Single mutations in a nanobody directed at a Sulfurimonas DUF255 protein

The site on this DUF255 domain-containing protein from Sulfurimonas poses a mixed chemical problem. Hydrophobic side chains lie among exposed backbone groups and a few charges, across strand, helix and loops, so a binder must cover nonpolar surface without stranding polar atoms. No laboratory measurement is involved: every structure and outcome here is computed.

Target sequence: MKNIILILLFSVFVFADGYRDFAESMSYETSYEVALKRAKEQKKNLMVLMVTNYCPWCSKFEKKTLMDADIDRAIKAKYIPLIINKEEKEFPSFLNVPVVPTTFFIEASTEKPFHQSVGFSNKIDFKNLLDALK

Starting nanobody: QVQLQESGGGLVQAGGSLRLSCAASGSLAGFLQVGWYRQAPGKQRELVAHSTLGFSSLYADSVKGRFTISRDNAKNTVYLQMNSLKPEDTAVYYCNAVNPRGADGAGEYWGQGTQVTVSS

Numbering is sequential along each chain and follows no antibody scheme. In the starting model, binder Leu32 and Gln33 (CDR1) meet target Val118, CDR2 lies along target Pro113 to Gln116, and the framework contacts a target helix. Each step mutates the incumbent, the best design so far, and is compared with it.

Step 1. When Ala106Asn is modeled, the complex is stabilized. In CDR3, alanine only grazes target Val99, Val118 and Gly119. Asparagine packs against target Trp57, Gly119 and Phe120 and hydrogen-bonds to the Phe120 backbone. Its added reach and polarity plausibly outweigh a lost contact between binder Leu47 and target Leu129. This variant becomes the incumbent.

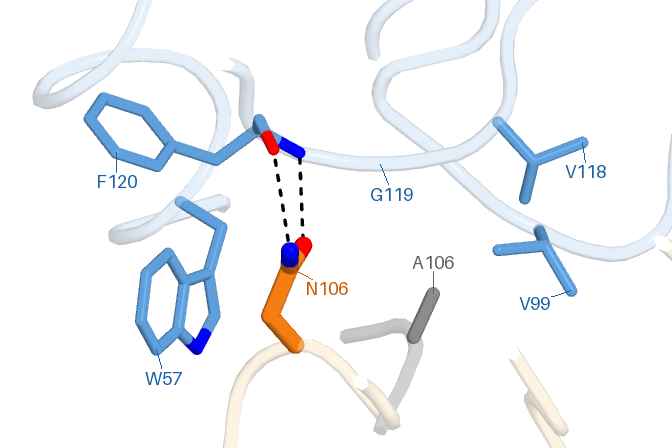
Ala106Asn near target Trp57, Val99, Val118, Gly119 and Phe120, with the old side chain gray, the new one orange and target residues blue. Here and below, any dashes link polar atoms that lie close in one sampled model; the text counts only contacts that most of the models share.

Step 2. For Tyr59Pro, predicted binding falls sharply, and no reliable pose emerges. This CDR2 tyrosine only brushes target Ala132, so direct contacts do not explain the loss. It may instead support the nanobody's own structure. The incumbent stands.

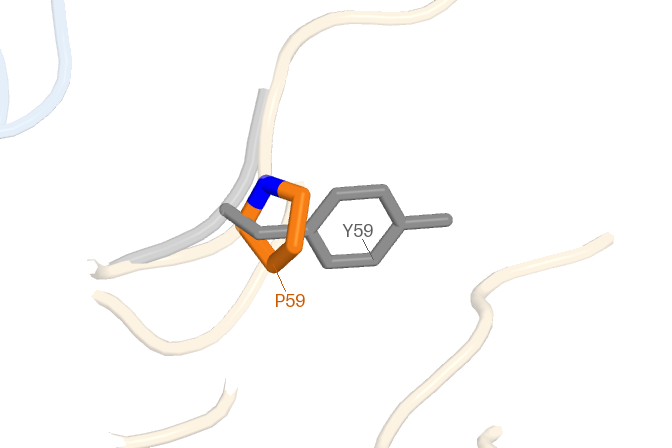
Tyr59Pro overlaid on the earlier pose, with no target residue near enough to draw.

Step 3. Predicted affinity after Val98Ile is greatly reduced. The CDR3 valine makes light contact with target Val118, and the isoleucine variant cannot be placed with confidence. There may be no room for even one more carbon. Valine stays.

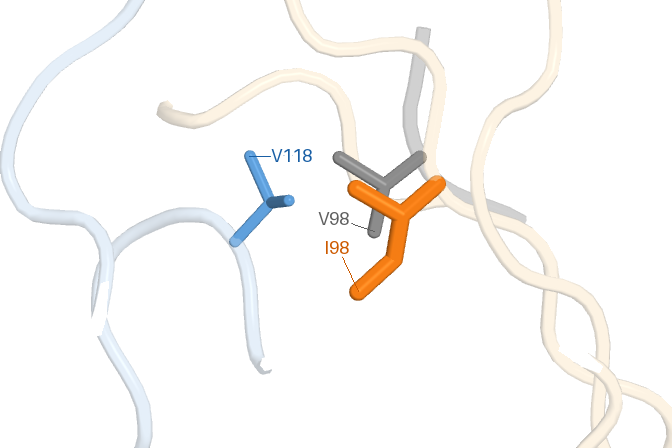
Val98Ile beside target Val118.

Step 4. Modeling Ser56His strongly destabilizes the complex, leaving its arrangement uncertain. The CDR2 serine scarcely reaches target His115, so little contact is at stake. A bulky ring might disturb the loop, but the cause is unresolved. Serine is retained.

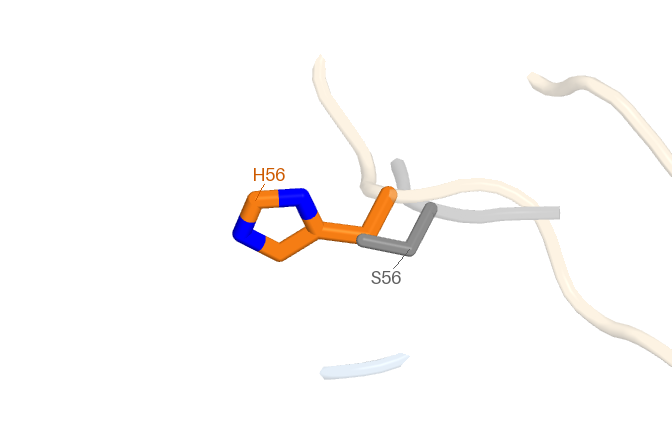
Ser56His, with no target residue within drawing range.

Step 5. With Thr52Tyr, computed binding drops steeply. The binder's threonine, in CDR2, packs against target Gln116 and hydrogen-bonds to its backbone. Tyrosine yields no dependable pose, perhaps because its ring is too large to lie so near the strand. The mutation is discarded.

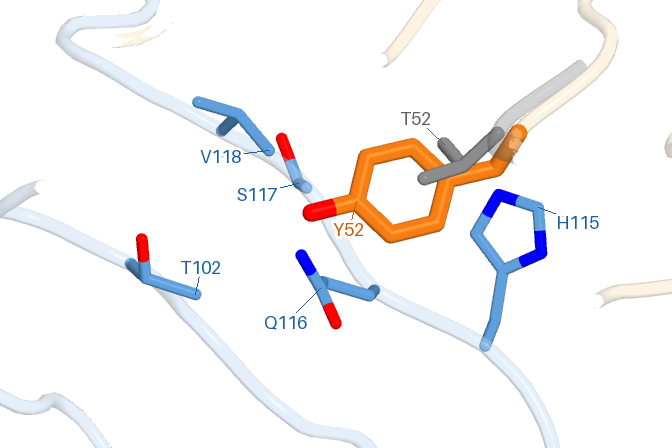
Tyr59's CDR2 neighbor mutation Thr52Tyr overlaid on the earlier pose, with target Thr102 and His115 to Val118.

Step 6. Expected affinity after Tyr59Glu is much lower, and the pose is again uncertain. The marginal contact with target Ala132 cannot account for this. That two such different replacements both fare badly suggests a role for the tyrosine ring within the binder. It stays.

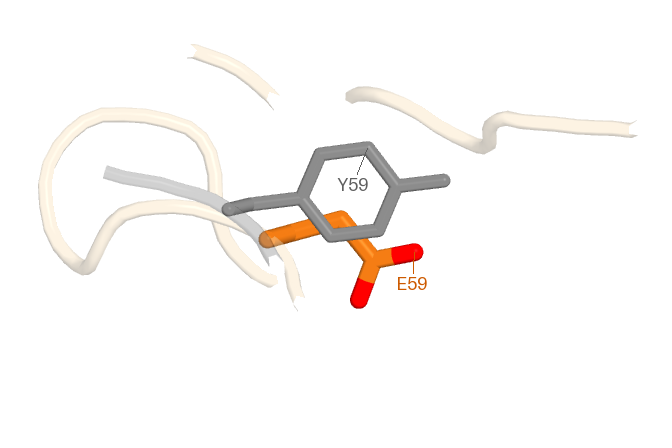
Tyr59Glu, with no target residue close enough to show.

Step 7. When Thr52Leu is modeled, the complex is about as stable as before. The pose changes, however: leucine packs against target Phe94, Phe104 and Pro113 in place of threonine's contacts with Gln116. Hydrophobic packing in the new arrangement may compensate for what is given up. The incumbent keeps its place.

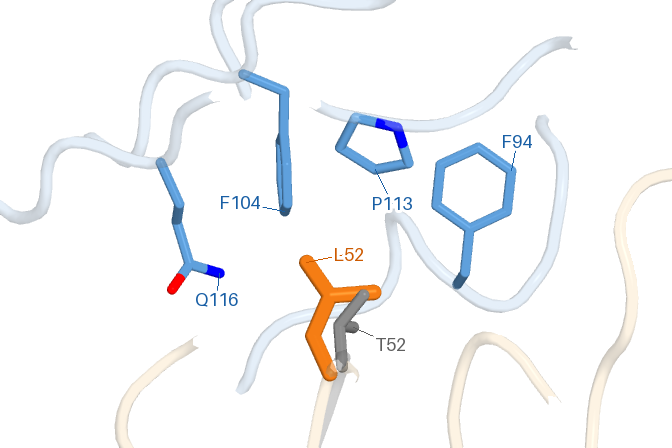
Thr52Leu with target Phe94, Phe104, Pro113 and Gln116, the old binder overlaid on the new pose.

Step 8. For Pro100Arg, predicted binding declines markedly. The binder's CDR3 proline rests on target Val99, whereas arginine gives no trustworthy complex. A long, charged side chain probably suits this nonpolar spot poorly, and the loop also loses proline's rigidity. Proline is kept.

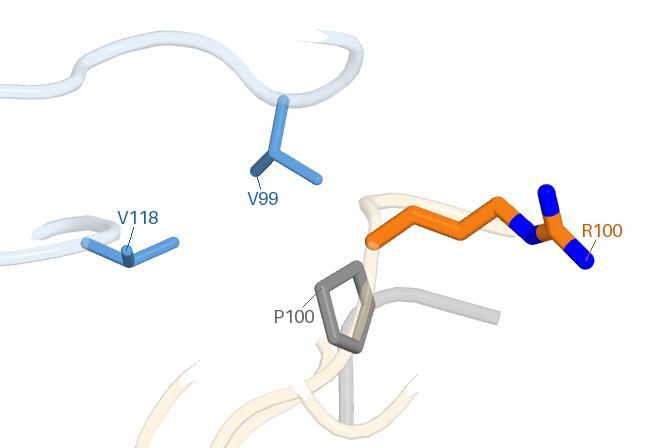
Pro100Arg near target Val99 and Val118.

Step 9. Predicted affinity after Asn106Tyr is improved. Tyrosine preserves the contacts with target Trp57 and Gly119 and the hydrogen bond to the Phe120 backbone, while trading packing on Phe120 for packing on Val99. Nearby, binder Asp104 gains a salt bridge to target Lys86 and a backbone-to-backbone hydrogen bond with target Val100. Binder Leu47 also regains target Leu129. The ring seems to seat CDR3 more fully, and this variant becomes the incumbent.

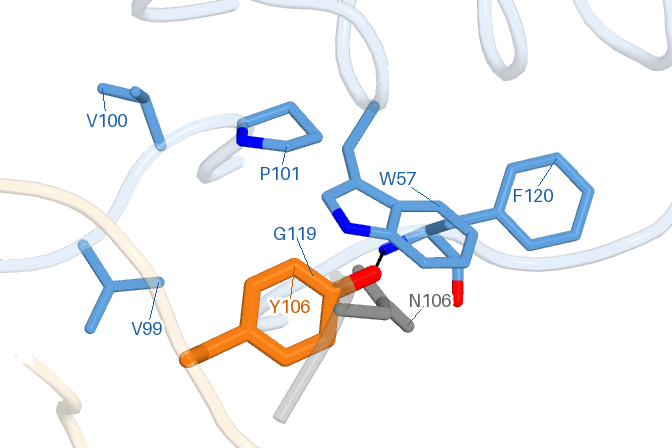
Asn106Tyr with target Trp57, Val99 to Pro101, Gly119 and Phe120, the old binder overlaid on the new pose.

Step 10. In the model, Phe55Ile greatly weakens the complex. This CDR2 phenylalanine spans target Pro113, Phe114, His115 and Gln116, and no convincing pose survives its replacement. Isoleucine is also hydrophobic, but its branched shape presumably cannot cover the strand as a flat ring does. Phenylalanine remains.

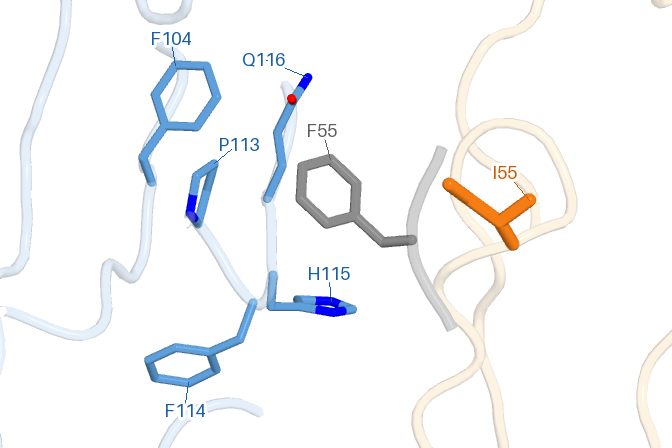
Phe55Ile overlaid on the earlier pose, with target Phe104 and Pro113 to Gln116.

Step 11. With Tyr106Met, computed binding falls a long way. Methionine still packs against target Trp57 and Gly119, but the Val99 contact and the hydrogen bond to Phe120 disappear. Binder Asp104 loses its links to target Lys86 and Val100 as well. Nonpolar bulk alone appears insufficient here, and tyrosine is retained.

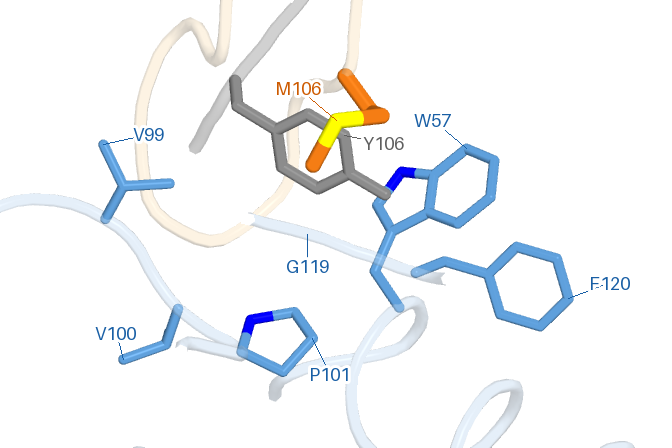
Tyr106Met among target Trp57, Val99 to Pro101, Gly119 and Phe120.

Step 12. Expected affinity after Tyr59His is reduced. Histidine grazes target Ala132 just as tyrosine does, so the contacts offer no explanation. The loss is milder than those seen earlier with proline and glutamate, consistent with an aromatic ring partly filling tyrosine's role. The incumbent is unchanged.

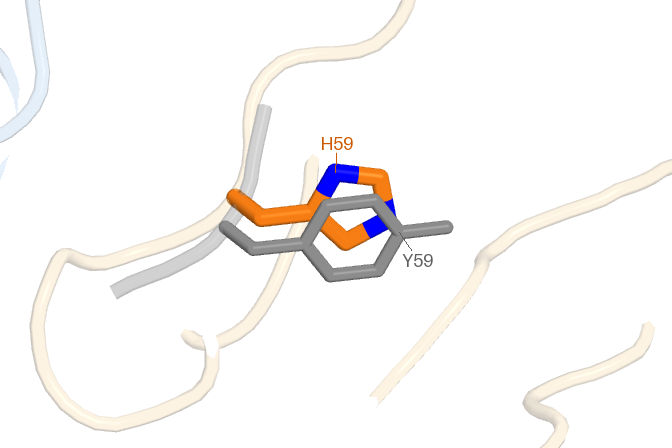
Tyr59His, with no target residue near enough to appear.

Step 13. When Tyr106Trp is modeled, the complex is severely destabilized. No credible pose replaces tyrosine's contacts with target Trp57, Val99, Gly119 and Phe120. The larger indole may not fit while keeping the hydrogen bond that both asparagine and tyrosine make. Tyrosine stays.

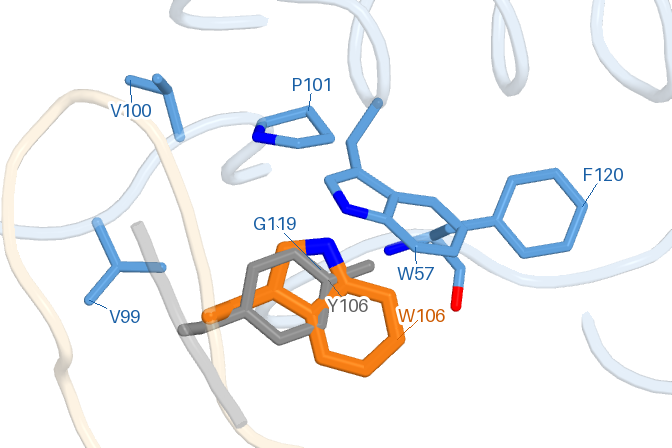
Tyr106Trp among target Trp57, Val99 to Pro101, Gly119 and Phe120.

Step 14. For Leu32Asn, predicted binding goes down. The CDR1 leucine packs against target Val99 and Val118, whereas the polar asparagine only skims Val118. Binder Asp104 also loses target Lys86 and Val100, and binder Tyr106 loses target Val99. Leucine thus seems both to cover the valines and to help position CDR3, and it is kept.

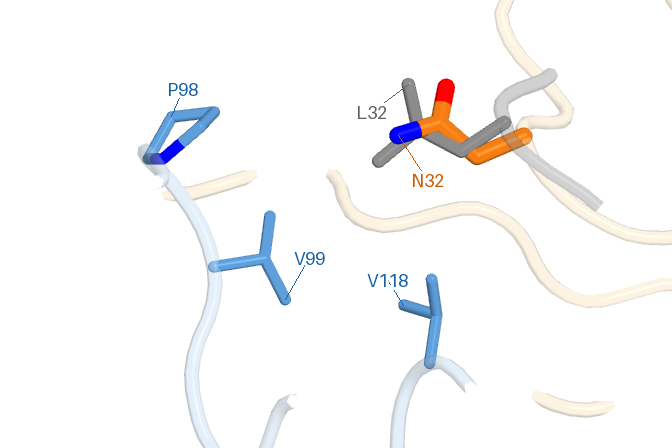
Leu32Asn near target Pro98, Val99 and Val118.

Step 15. Computed affinity after Leu58Phe is far lower. The CDR2 leucine nestles among target His115, Leu129, Ala132 and Leu133, where strand meets helix. Phenylalanine leaves the pose in doubt, possibly because a rigid ring crowds this recess. Leucine remains.

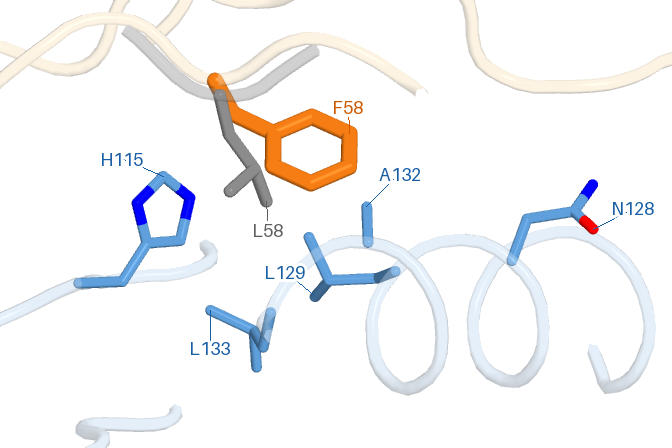
Leu58Phe overlaid on the earlier pose, with target His115, Asn128, Leu129, Ala132 and Leu133.

Step 16. Modeling Phe55Trp heavily destabilizes the complex. Phenylalanine's contacts along target Pro113 to Gln116 give way to an undetermined pose. Together with the isoleucine result, this suggests that the position depends on size and shape as well as hydrophobicity. The mutation is dropped.

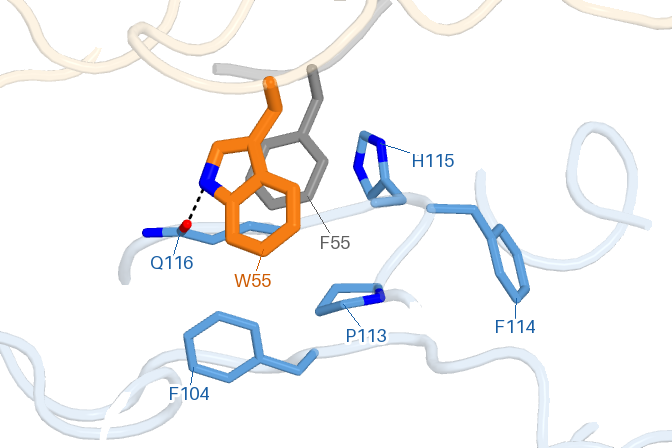
Phe55Trp against target Phe104 and Pro113 to Gln116.

Step 17. With Thr52Pro, predicted binding rises substantially. Proline gives up threonine's hydrogen bond to the target Gln116 backbone and packs against both His115 and Gln116. Binder His50 stops packing on target His115, and binder Pro100 leaves target Val99. These contacts alone do not explain so large a gain. A compact ring may fit the strand and stiffen CDR2 in a way that tyrosine and leucine cannot. This variant becomes the incumbent.

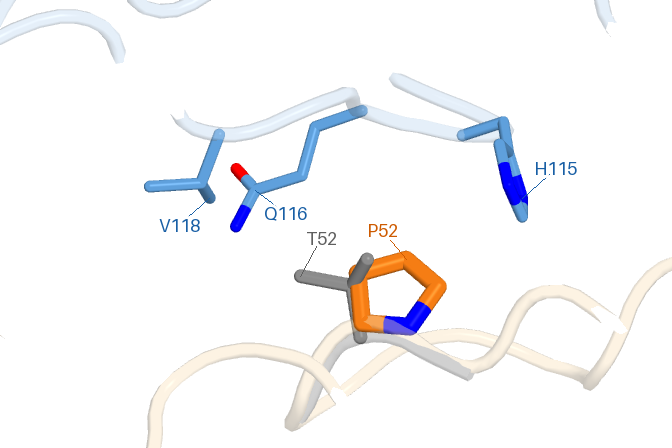
Thr52Pro beside target His115, Gln116 and Val118.

The best design overall carries Thr52Pro and Tyr106, the latter reached from alanine through asparagine. It is predicted to bind far better than the starting nanobody, and its interface is modeled with confidence.

Final nanobody: QVQLQESGGGLVQAGGSLRLSCAASGSLAGFLQVGWYRQAPGKQRELVAHSPLGFSSLYADSVKGRFTISRDNAKNTVYLQMNSLKPEDTAVYYCNAVNPRGADGYGEYWGQGTQVTVSS

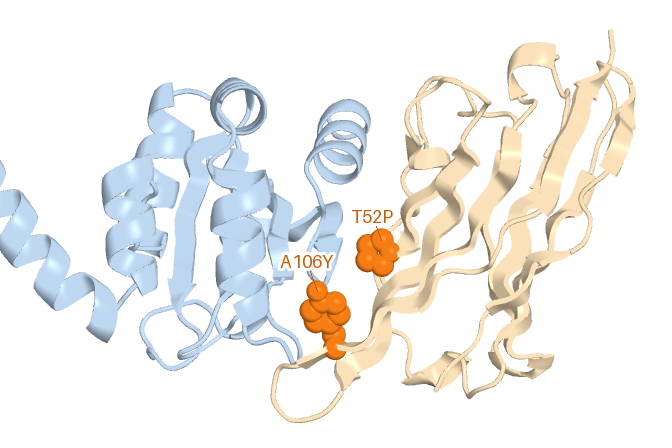
The final complex, with the target pale blue, the binder pale orange and side chains that differ from the start as orange spheres.

The predictions favor closely fitted side chains along the target strand from Pro113 to Val118: in the binder, compact proline at 52, phenylalanine at 55, leucine at 58 against the adjoining helix, and leucine at 32 and valine at 98 on target Val118. At binder position 106 they favor tyrosine, which packs on target Trp57, Val99 and Gly119, hydrogen-bonds to the Phe120 backbone, and accompanies the salt bridge from binder Asp104 to target Lys86. The final model also pairs binder Gln33 with the target Val118 backbone, binder His50 with target His115, binder Arg45 with target Asp125, and binder Leu47 with target Asn128 and Leu129, although none of these binder residues is varied.

The predictions disfavor the bulkier replacements tried at binder positions 52, 55, 56, 58 and 98, of which only leucine at 52 breaks even, in a different pose. They also argue against isoleucine at 55, methionine or tryptophan at 106, asparagine at 32 and arginine at 100. Binder Tyr59 is best left in place, despite its minimal contact with the target.